Interviewer: What surface does the binder cover on this target?

Designer: A largely helical, hydrophobic face of a DnaJ-related protein N-terminal domain-containing protein from Oceanospirillaceae, along with the neighboring loops. All structures and effects on binding here are computed, not measured, and reflect how a structure prediction model judges the interface.

Interviewer: The target sequence is MINPLLPEVLRYLRAHADESMTEYDLMQGLQRRHLFDDIDGNGLLALFRKHFLIMNALYDLQEVLWEEEHRVLDISPLHIELHADRTAGGDAGPDWYPELSEYYLDWRWFETTTEADVQDLMAGFWQRLKNTSTH

The starting minibinder, 75 residues long, is MTPKERKRESRKSKDDKEILKALLEYLEEELRKSRDFQALQLLIMLYFATIVAYEDGNELFTKIIIKGFYAVFGN

Structure prediction before any mutation:
């Protein structure tokens, strides 16, 4: 499977090298370039699919940029940053757990996740928050 | 629509915006703290729905988030 976002995500990261951005910032940039026009709907599943495509592209590029250019790409929802310095490998902030790449690089999750699955994820968080706030 | 009804709708919309902002700040802090993969899956989807509701004024996501908020915290 080839991620259609790869060229534009790479371009965006290089244009903003050494600058921290959020995943929301990146999503908005891609949306303004019409990279999500093929995702049907405007509900939670569509939002999940946009998120999955972004994270898939980021983890794919992270491996390639390290292996081929020795550049560090930091990935988290609130901190995405491509470090321009090849030799320093600079770590401008905390990295997310590496096991997340296993999930997001597995296209089966993109292909099989349903609207109900996404609703269950959201309901699980609301229930957890309710249990923490109400005794 | 009467002036009284218009004022009530404006106040409700302002209250919703304040709730979304407070929730967004809470979720951003939780995202900074979390290192657990399972917790992050739950947080990420709620965070994105909330920021789309707040920043874009998306009515669908606003309704979803506000309903969830009141189910947890409201009377």
């Amino acid at each position: 499977m080839i991620n259609p976002l790869l060229p534009e995500v790479l371009r965006y990261l290089r244009a903003h090298a050494d600058e921290s951005m959020t995943e929301y910032d990146l999503m908005q940039g891609l949306q303004r370039r019409h990279l999500f026009d093929d995702i049907d709907g405007n509900g939670l599943l569509a939002l999940f699919r946009k998120h999955f495509l972004i994270m898939n592209a980021l983890y794919d590029l992270q491996e390639v940029l390290w292996e081929e250019e020795h550049r560090v790409l930091d990935i988290s929802p609130l901190h995405i940053e491509l470090h321009a310095d090849r030799t320093a490998g600079g770590d401008a902030g905390p990295d997310w757990y590496p096991e997340l790449s296993e999930y997001y690089l597995d296209w089966r999750w993109f292909e099989t996740t349903t609207e109900a699955d996404v609703q269950d994820l959201m309901a699980g968080f609301w229930q957890r928050l309710k249990n923490t706030s109400t005794h | 629509m009467t002036p009284k009804e218009r004022k009530r709708e404006s106040r409700k919309s302002k209250d919703d915006k304040e709730i979304l902002k407070a929730l967004l700040e809470y979720l951003e802090e939780e995202l900074r703290k979390s290192r657990d993969f399972q917790a992050l899956q739950l947080l990420i989807m709620l965070y994105f729905a909330t920021i789309v509701a707040y920043e874009d004024g998306n009515e669908l996501f606003t309704k979803i988030i506000i309903k969830g908020f009141y189910a947890v915290f409201g009377n």

What does the first trial, R32Y+I65H, do?

Designer: It is predicted to weaken binding, so the starting design stays. The binder's Arg32 rests against target Leu78, whereas tyrosine finds no stable partner. Position 65 only grazes target Met122 and Trp126 with either side chain. The binder also shifts on the target, and neither mutation can be blamed alone.

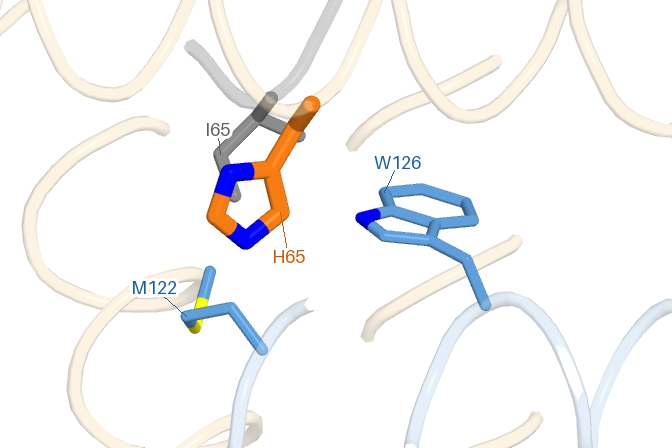
I65H, with the old side chain in gray, the new one in orange, and target Met122 and Trp126 in blue. Dashes in these pictures mark polar contacts in a single prediction; the description keeps to bonds found in a majority of the models.

Interviewer: What about F61W, in the binder's fourth helix?

Designer: Predicted binding is weaker, and Phe61 stays. Phenylalanine lies against target Gly43, Leu44 and Leu47. Tryptophan adds a hydrogen bond to the backbone of target Asn42 but loses Leu47, which suggests that the larger ring fits this patch less well.

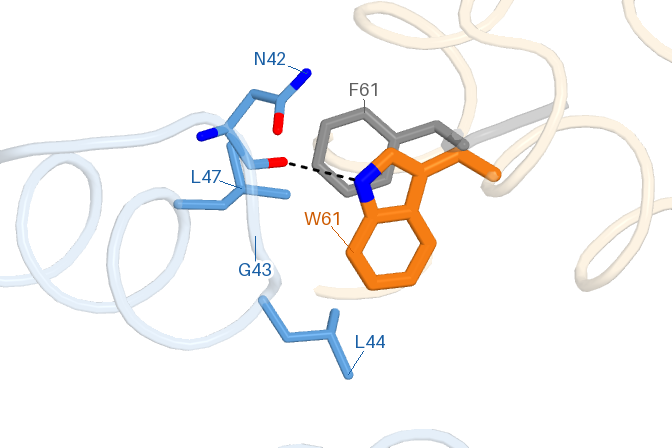
F61W beside target Asn42, Gly43, Leu44 and Leu47.

Interviewer: And I64E, a turn further along?

Designer: Predicted binding is about the same, so the mutation is not kept. Glutamate gives up isoleucine's contact with target Leu44, which apparently contributes little.

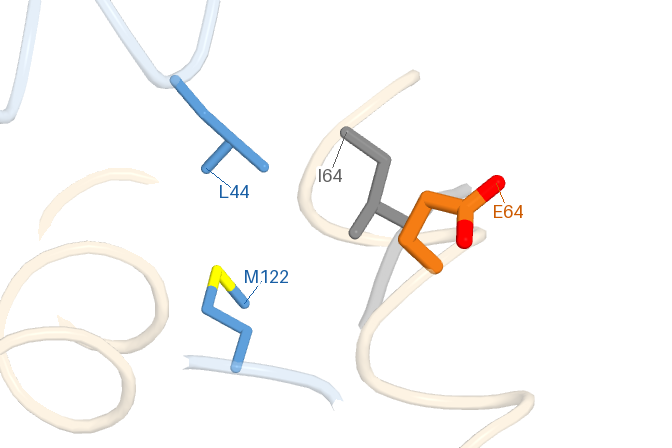
I64E with target Leu44 and Met122.

Interviewer: How does F48M fare, in the third helix?

Designer: It is predicted to strengthen binding greatly and gives the best design so far. Phe48 meets target Glu23, Tyr24, Leu47 and His51. Methionine keeps Glu23 and Leu47 and reaches Met27, while the binder's Met45 gains target His51 and Leu121. A flexible chain may let this helix settle better than a rigid ring does.

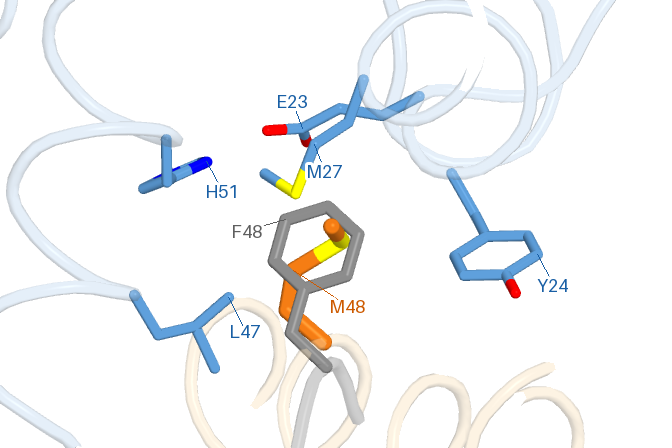
F48M among target Glu23, Tyr24, Met27, Leu47 and His51.

Interviewer: With Met48 in place, what does I51K do?

Designer: It leaves predicted binding essentially unchanged and is set aside. Both side chains touch target Tyr24, with lysine's hydrocarbon stem plausibly standing in for isoleucine.

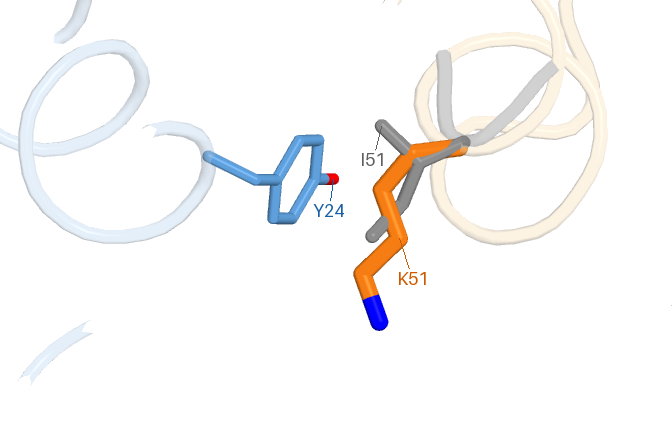
I51K next to target Tyr24.

Interviewer: What happens with L46V, on the same helix?

Designer: Predicted binding is stronger, and Val46 is carried forward. Leucine contacts target Met122, Phe125 and Trp126, while valine keeps only Met122 and Phe125. The binder's Met45 also loses target His51 and Leu121, so the contacts do not explain the gain.

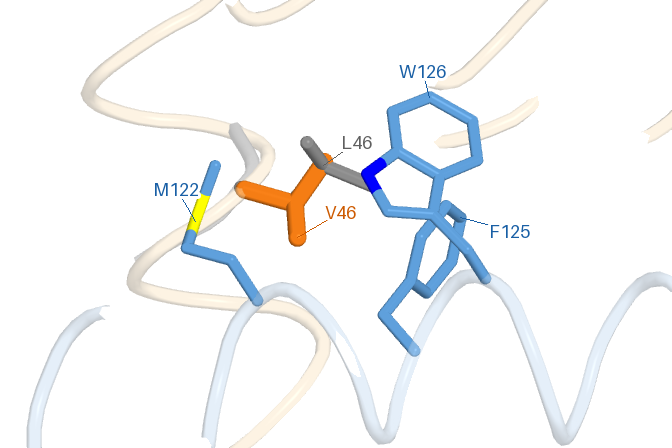
L46V with target Met122, Phe125 and Trp126.

Interviewer: And L42E+I44E, which puts acidic side chains on that helix?

Designer: The pair is computed to be favorable, and both join the best design so far. Glu42 retains leucine's contacts with target Leu121 and Phe125, adds Gly124 and forms a salt bridge with Arg128. Glu44 stays against target His51 and Pro77, as isoleucine does, and adds hydrogen bonds to His51 and Tyr104. The binder's Met45 also gains target Val118, Leu121 and Met122. Each glutamate seems to pack with its stem while its tip finds a polar partner, though their contributions cannot be separated.

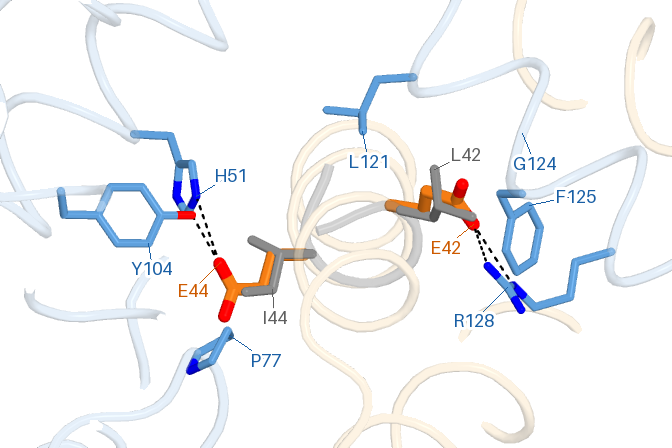
L42E+I44E with target His51, Pro77, Tyr104, Leu121, Gly124, Phe125 and Arg128.

Interviewer: What about R35M, in the loop before the third helix?

Designer: The prediction hardly moves, so Arg35 remains. Either residue hydrogen bonds to target Tyr97 through its own backbone, which may be why the side chain matters little.

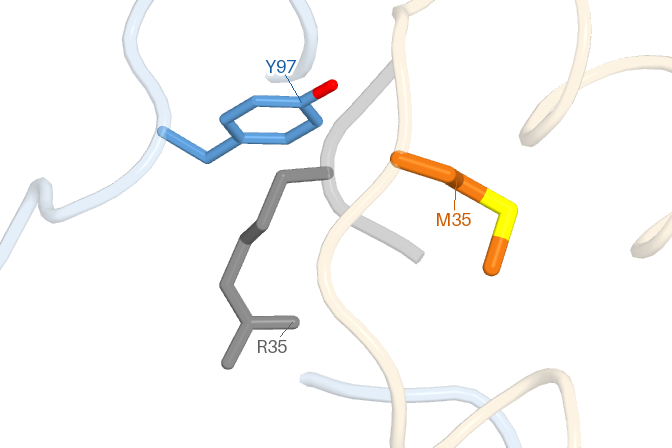
R35M beside target Tyr97.

Interviewer: How does M48L compare with the best design so far?

Designer: Predicted binding is similar, and Met48 stays. Leucine holds target Glu23 and Met27 and adds Leu47 and His51, while the binder's Met45 trades target Val118 and Met122 for His51. Since leucine does about as well as methionine, the earlier gain probably comes from replacing the aromatic ring with a smaller, nonaromatic chain.

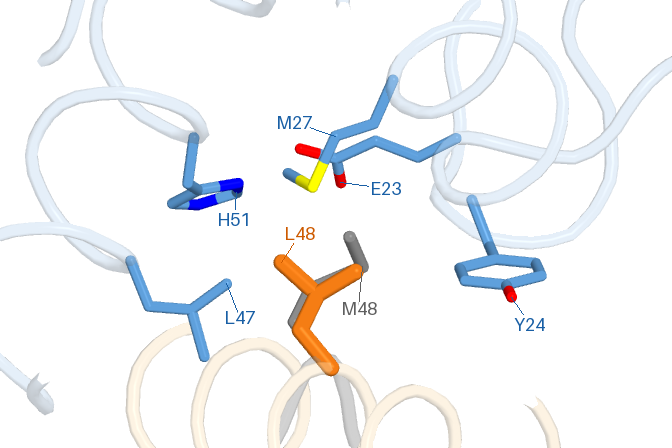
M48L among target Glu23, Tyr24, Met27, Leu47 and His51.

Interviewer: What does A71D+F73L do, near the binder's C-terminus?

Designer: It is computed to be roughly neutral, and neither mutation is kept. Position 71 only brushes target Lys130 before and after. Leu73 loses phenylalanine's contact with target Leu129, so that contact looks dispensable here.

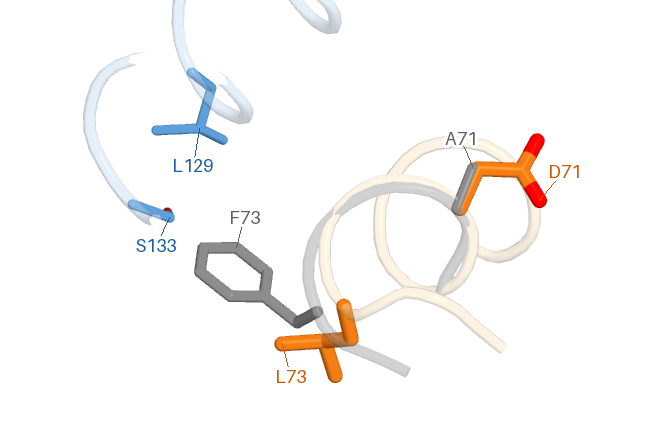
A71D+F73L with target Leu129 and Ser133.

Interviewer: And K7L+Q41L, in the first and third helices?

Designer: Together they are predicted to strengthen binding, and both are carried forward. Lys7 has no lasting contact, whereas Leu7 meets target Leu129. Nearby, the binder's Lys4 gains a hydrogen bond to that residue's backbone, and its Thr2 reaches target Thr134. Leu41 keeps glutamine's contact with target Tyr103 and adds Tyr104, although the binder's Glu44 lets go of target His51. Extra hydrophobic contact is a likely reason, but it could come from either site or both.

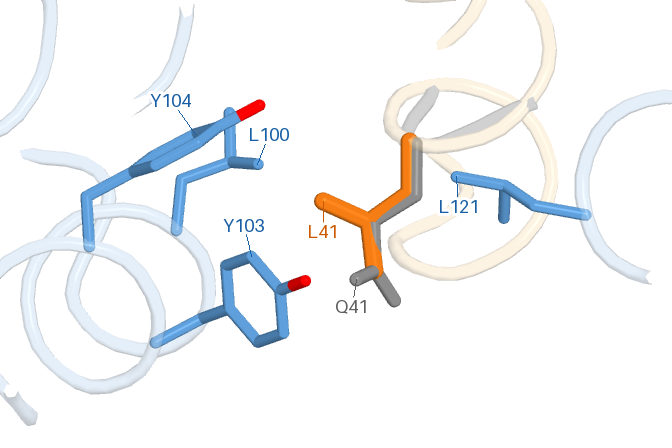
Q41L with target Leu100, Tyr103, Tyr104 and Leu121.

Interviewer: What comes of Y26I+D56N?

Designer: This trial is computed to be unfavorable, and both mutations are dropped. Tyr26, in the binder's second helix, spans target Phe125 and Leu129, and isoleucine holds neither. The binder's Leu7 and Thr2 lose their contacts too. Asn56 preserves aspartate's hydrogen bond to target Tyr24 but no longer nestles against it. Losing the tyrosine ring may loosen the cluster around target Leu129, though D56N could share the cost.

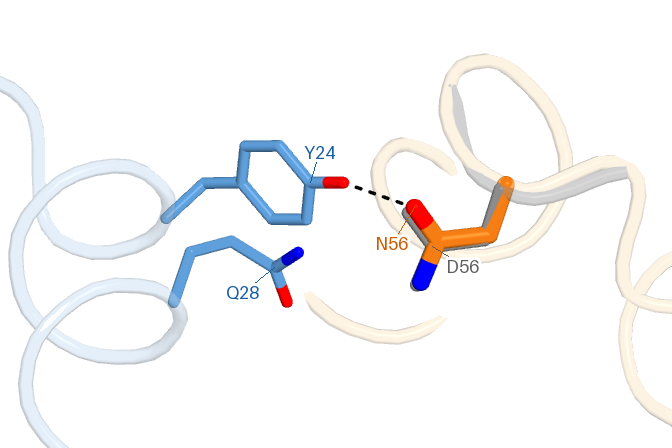
D56N with target Tyr24 and Gln28.

Interviewer: What about R32K+I64E?

Designer: There is little change in predicted binding, and the pair is not adopted. Lysine keeps arginine's contact with target Leu78, unlike the earlier tyrosine, perhaps because it is similarly long and flexible. This time Glu64 maintains the contact with target Leu44.

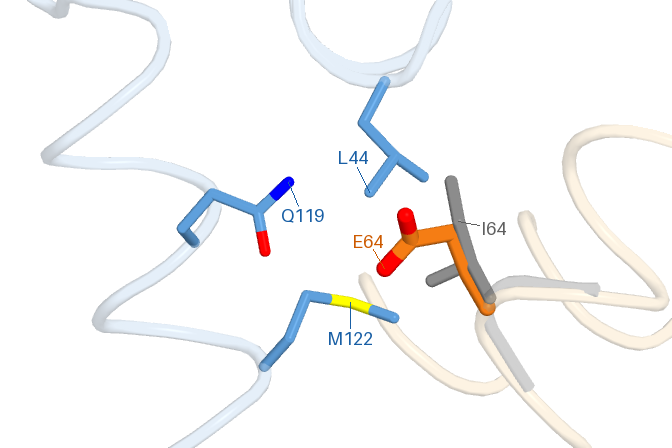
I64E with target Leu44, Gln119 and Met122.

Interviewer: E55R reverses a charge in the third helix. What follows?

Designer: Predicted binding stays level, and Glu55 remains. Both residues lean on target Tyr24, suggesting that this contact depends little on the sign of the charge.

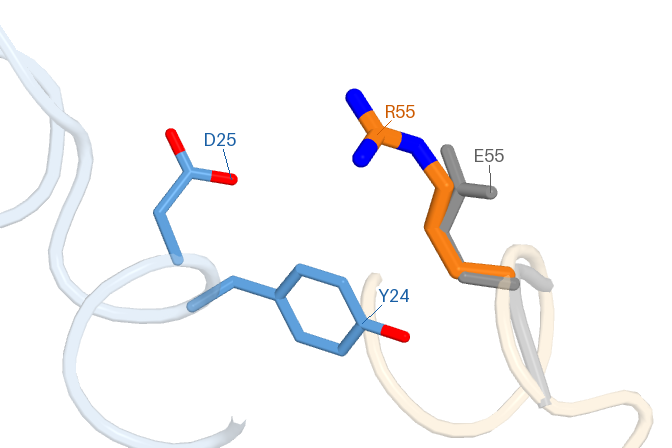
E55R beside target Tyr24 and Asp25.

Interviewer: And L40Y, toward the other end of that helix?

Designer: It makes no clear difference to predicted binding and is left out. Leucine touches target Tyr97 and Leu100, and tyrosine only Leu100. The binder's Glu44 regains its hydrogen bond to target His51, so losses and gains may cancel.

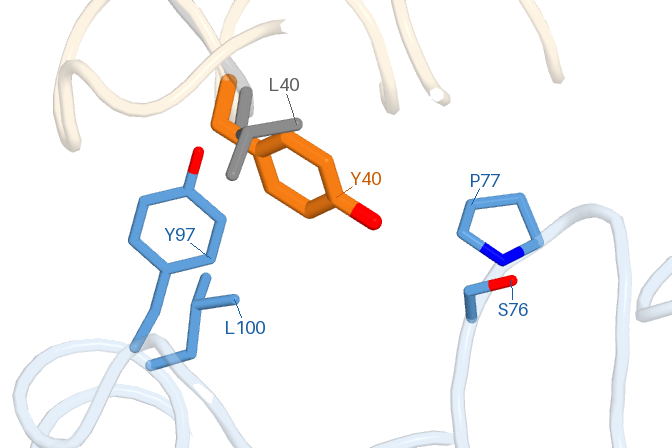
L40Y with target Ser76, Pro77, Tyr97 and Leu100.

Interviewer: How does V46I fare?

Designer: It is computed to be about neutral, so Val46 stays. Isoleucine keeps target Met122 and Phe125 and restores Trp126, so shedding Trp126 is unlikely to explain valine's advantage over leucine. Valine and isoleucine both branch close to the backbone, and that shape may suit the site.

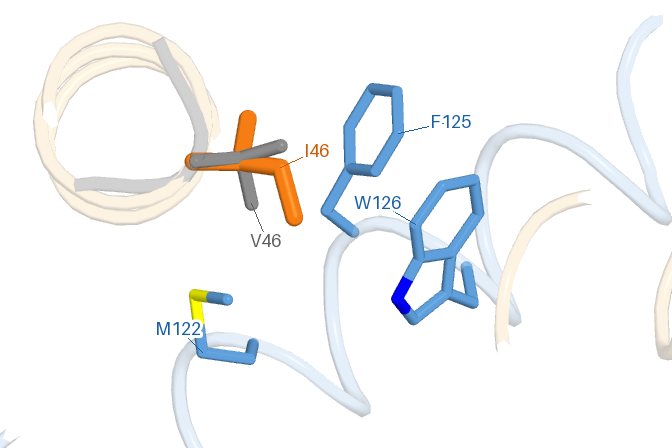
V46I with target Met122, Phe125 and Trp126.

Interviewer: What does F37Y do, early in the third helix?

Designer: Predicted binding is much the same, and Phe37 is retained. Both rings lie against target Glu99, Leu100 and Tyr103. The backbone hydrogen bond to target Tyr97 disappears, and the added hydroxyl makes no new one with the target, so the ring seems to be what counts.

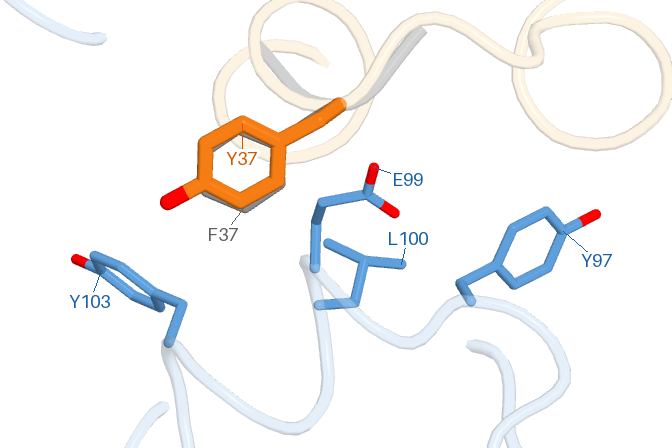
F37Y among target Tyr97, Glu99, Leu100 and Tyr103.

Interviewer: Which design is best overall?

Designer: The one carrying K7L+Q41L+L42E+I44E+L46V+F48M. Its predicted binding is far stronger than that of the starting design, and its interface is modelled with confidence.

Its sequence is MTPKERLRESRKSKDDKEILKALLEYLEEELRKSRDFQALLELEMVYMATIVAYEDGNELFTKIIIKGFYAVFGN

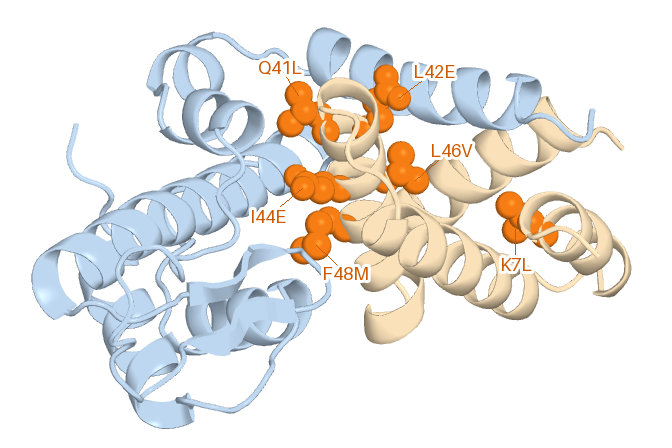
The whole final complex, with the target in pale blue, the binder in pale orange, and side chains that differ from the start as orange spheres.

Interviewer: What does this target want from a binder?

Designer: The predictions favor a mostly hydrophobic third helix with carefully fitted side chains. The clearest preferences are methionine or leucine at binder position 48, facing target Glu23 and Met27, and valine or isoleucine at 46, against target Met122 and Phe125. The binder's Met45 bridges the target helices bearing Leu47 and Leu121, while an aromatic ring at 37 covers target Leu100 and Tyr103.

They also favor glutamates at binder positions 42 and 44, within reach of target Arg128 and Tyr104, and leucines at 7 and 41, against target Leu129 and the Tyr103 and Tyr104 rings respectively. Each of those preferences is supported only as a pair. Binder positions 35, 40, 51, 55 and 64 tolerate the substitutions tried.

The predictions argue against phenylalanine at 48, leucine at 46 and tryptophan in place of Phe61, as well as the combinations R32Y+I65H and Y26I+D56N. The cautious choice is to keep a long, flexible side chain at 32 against target Leu78, and the binder's Tyr26 across target Phe125 and Leu129.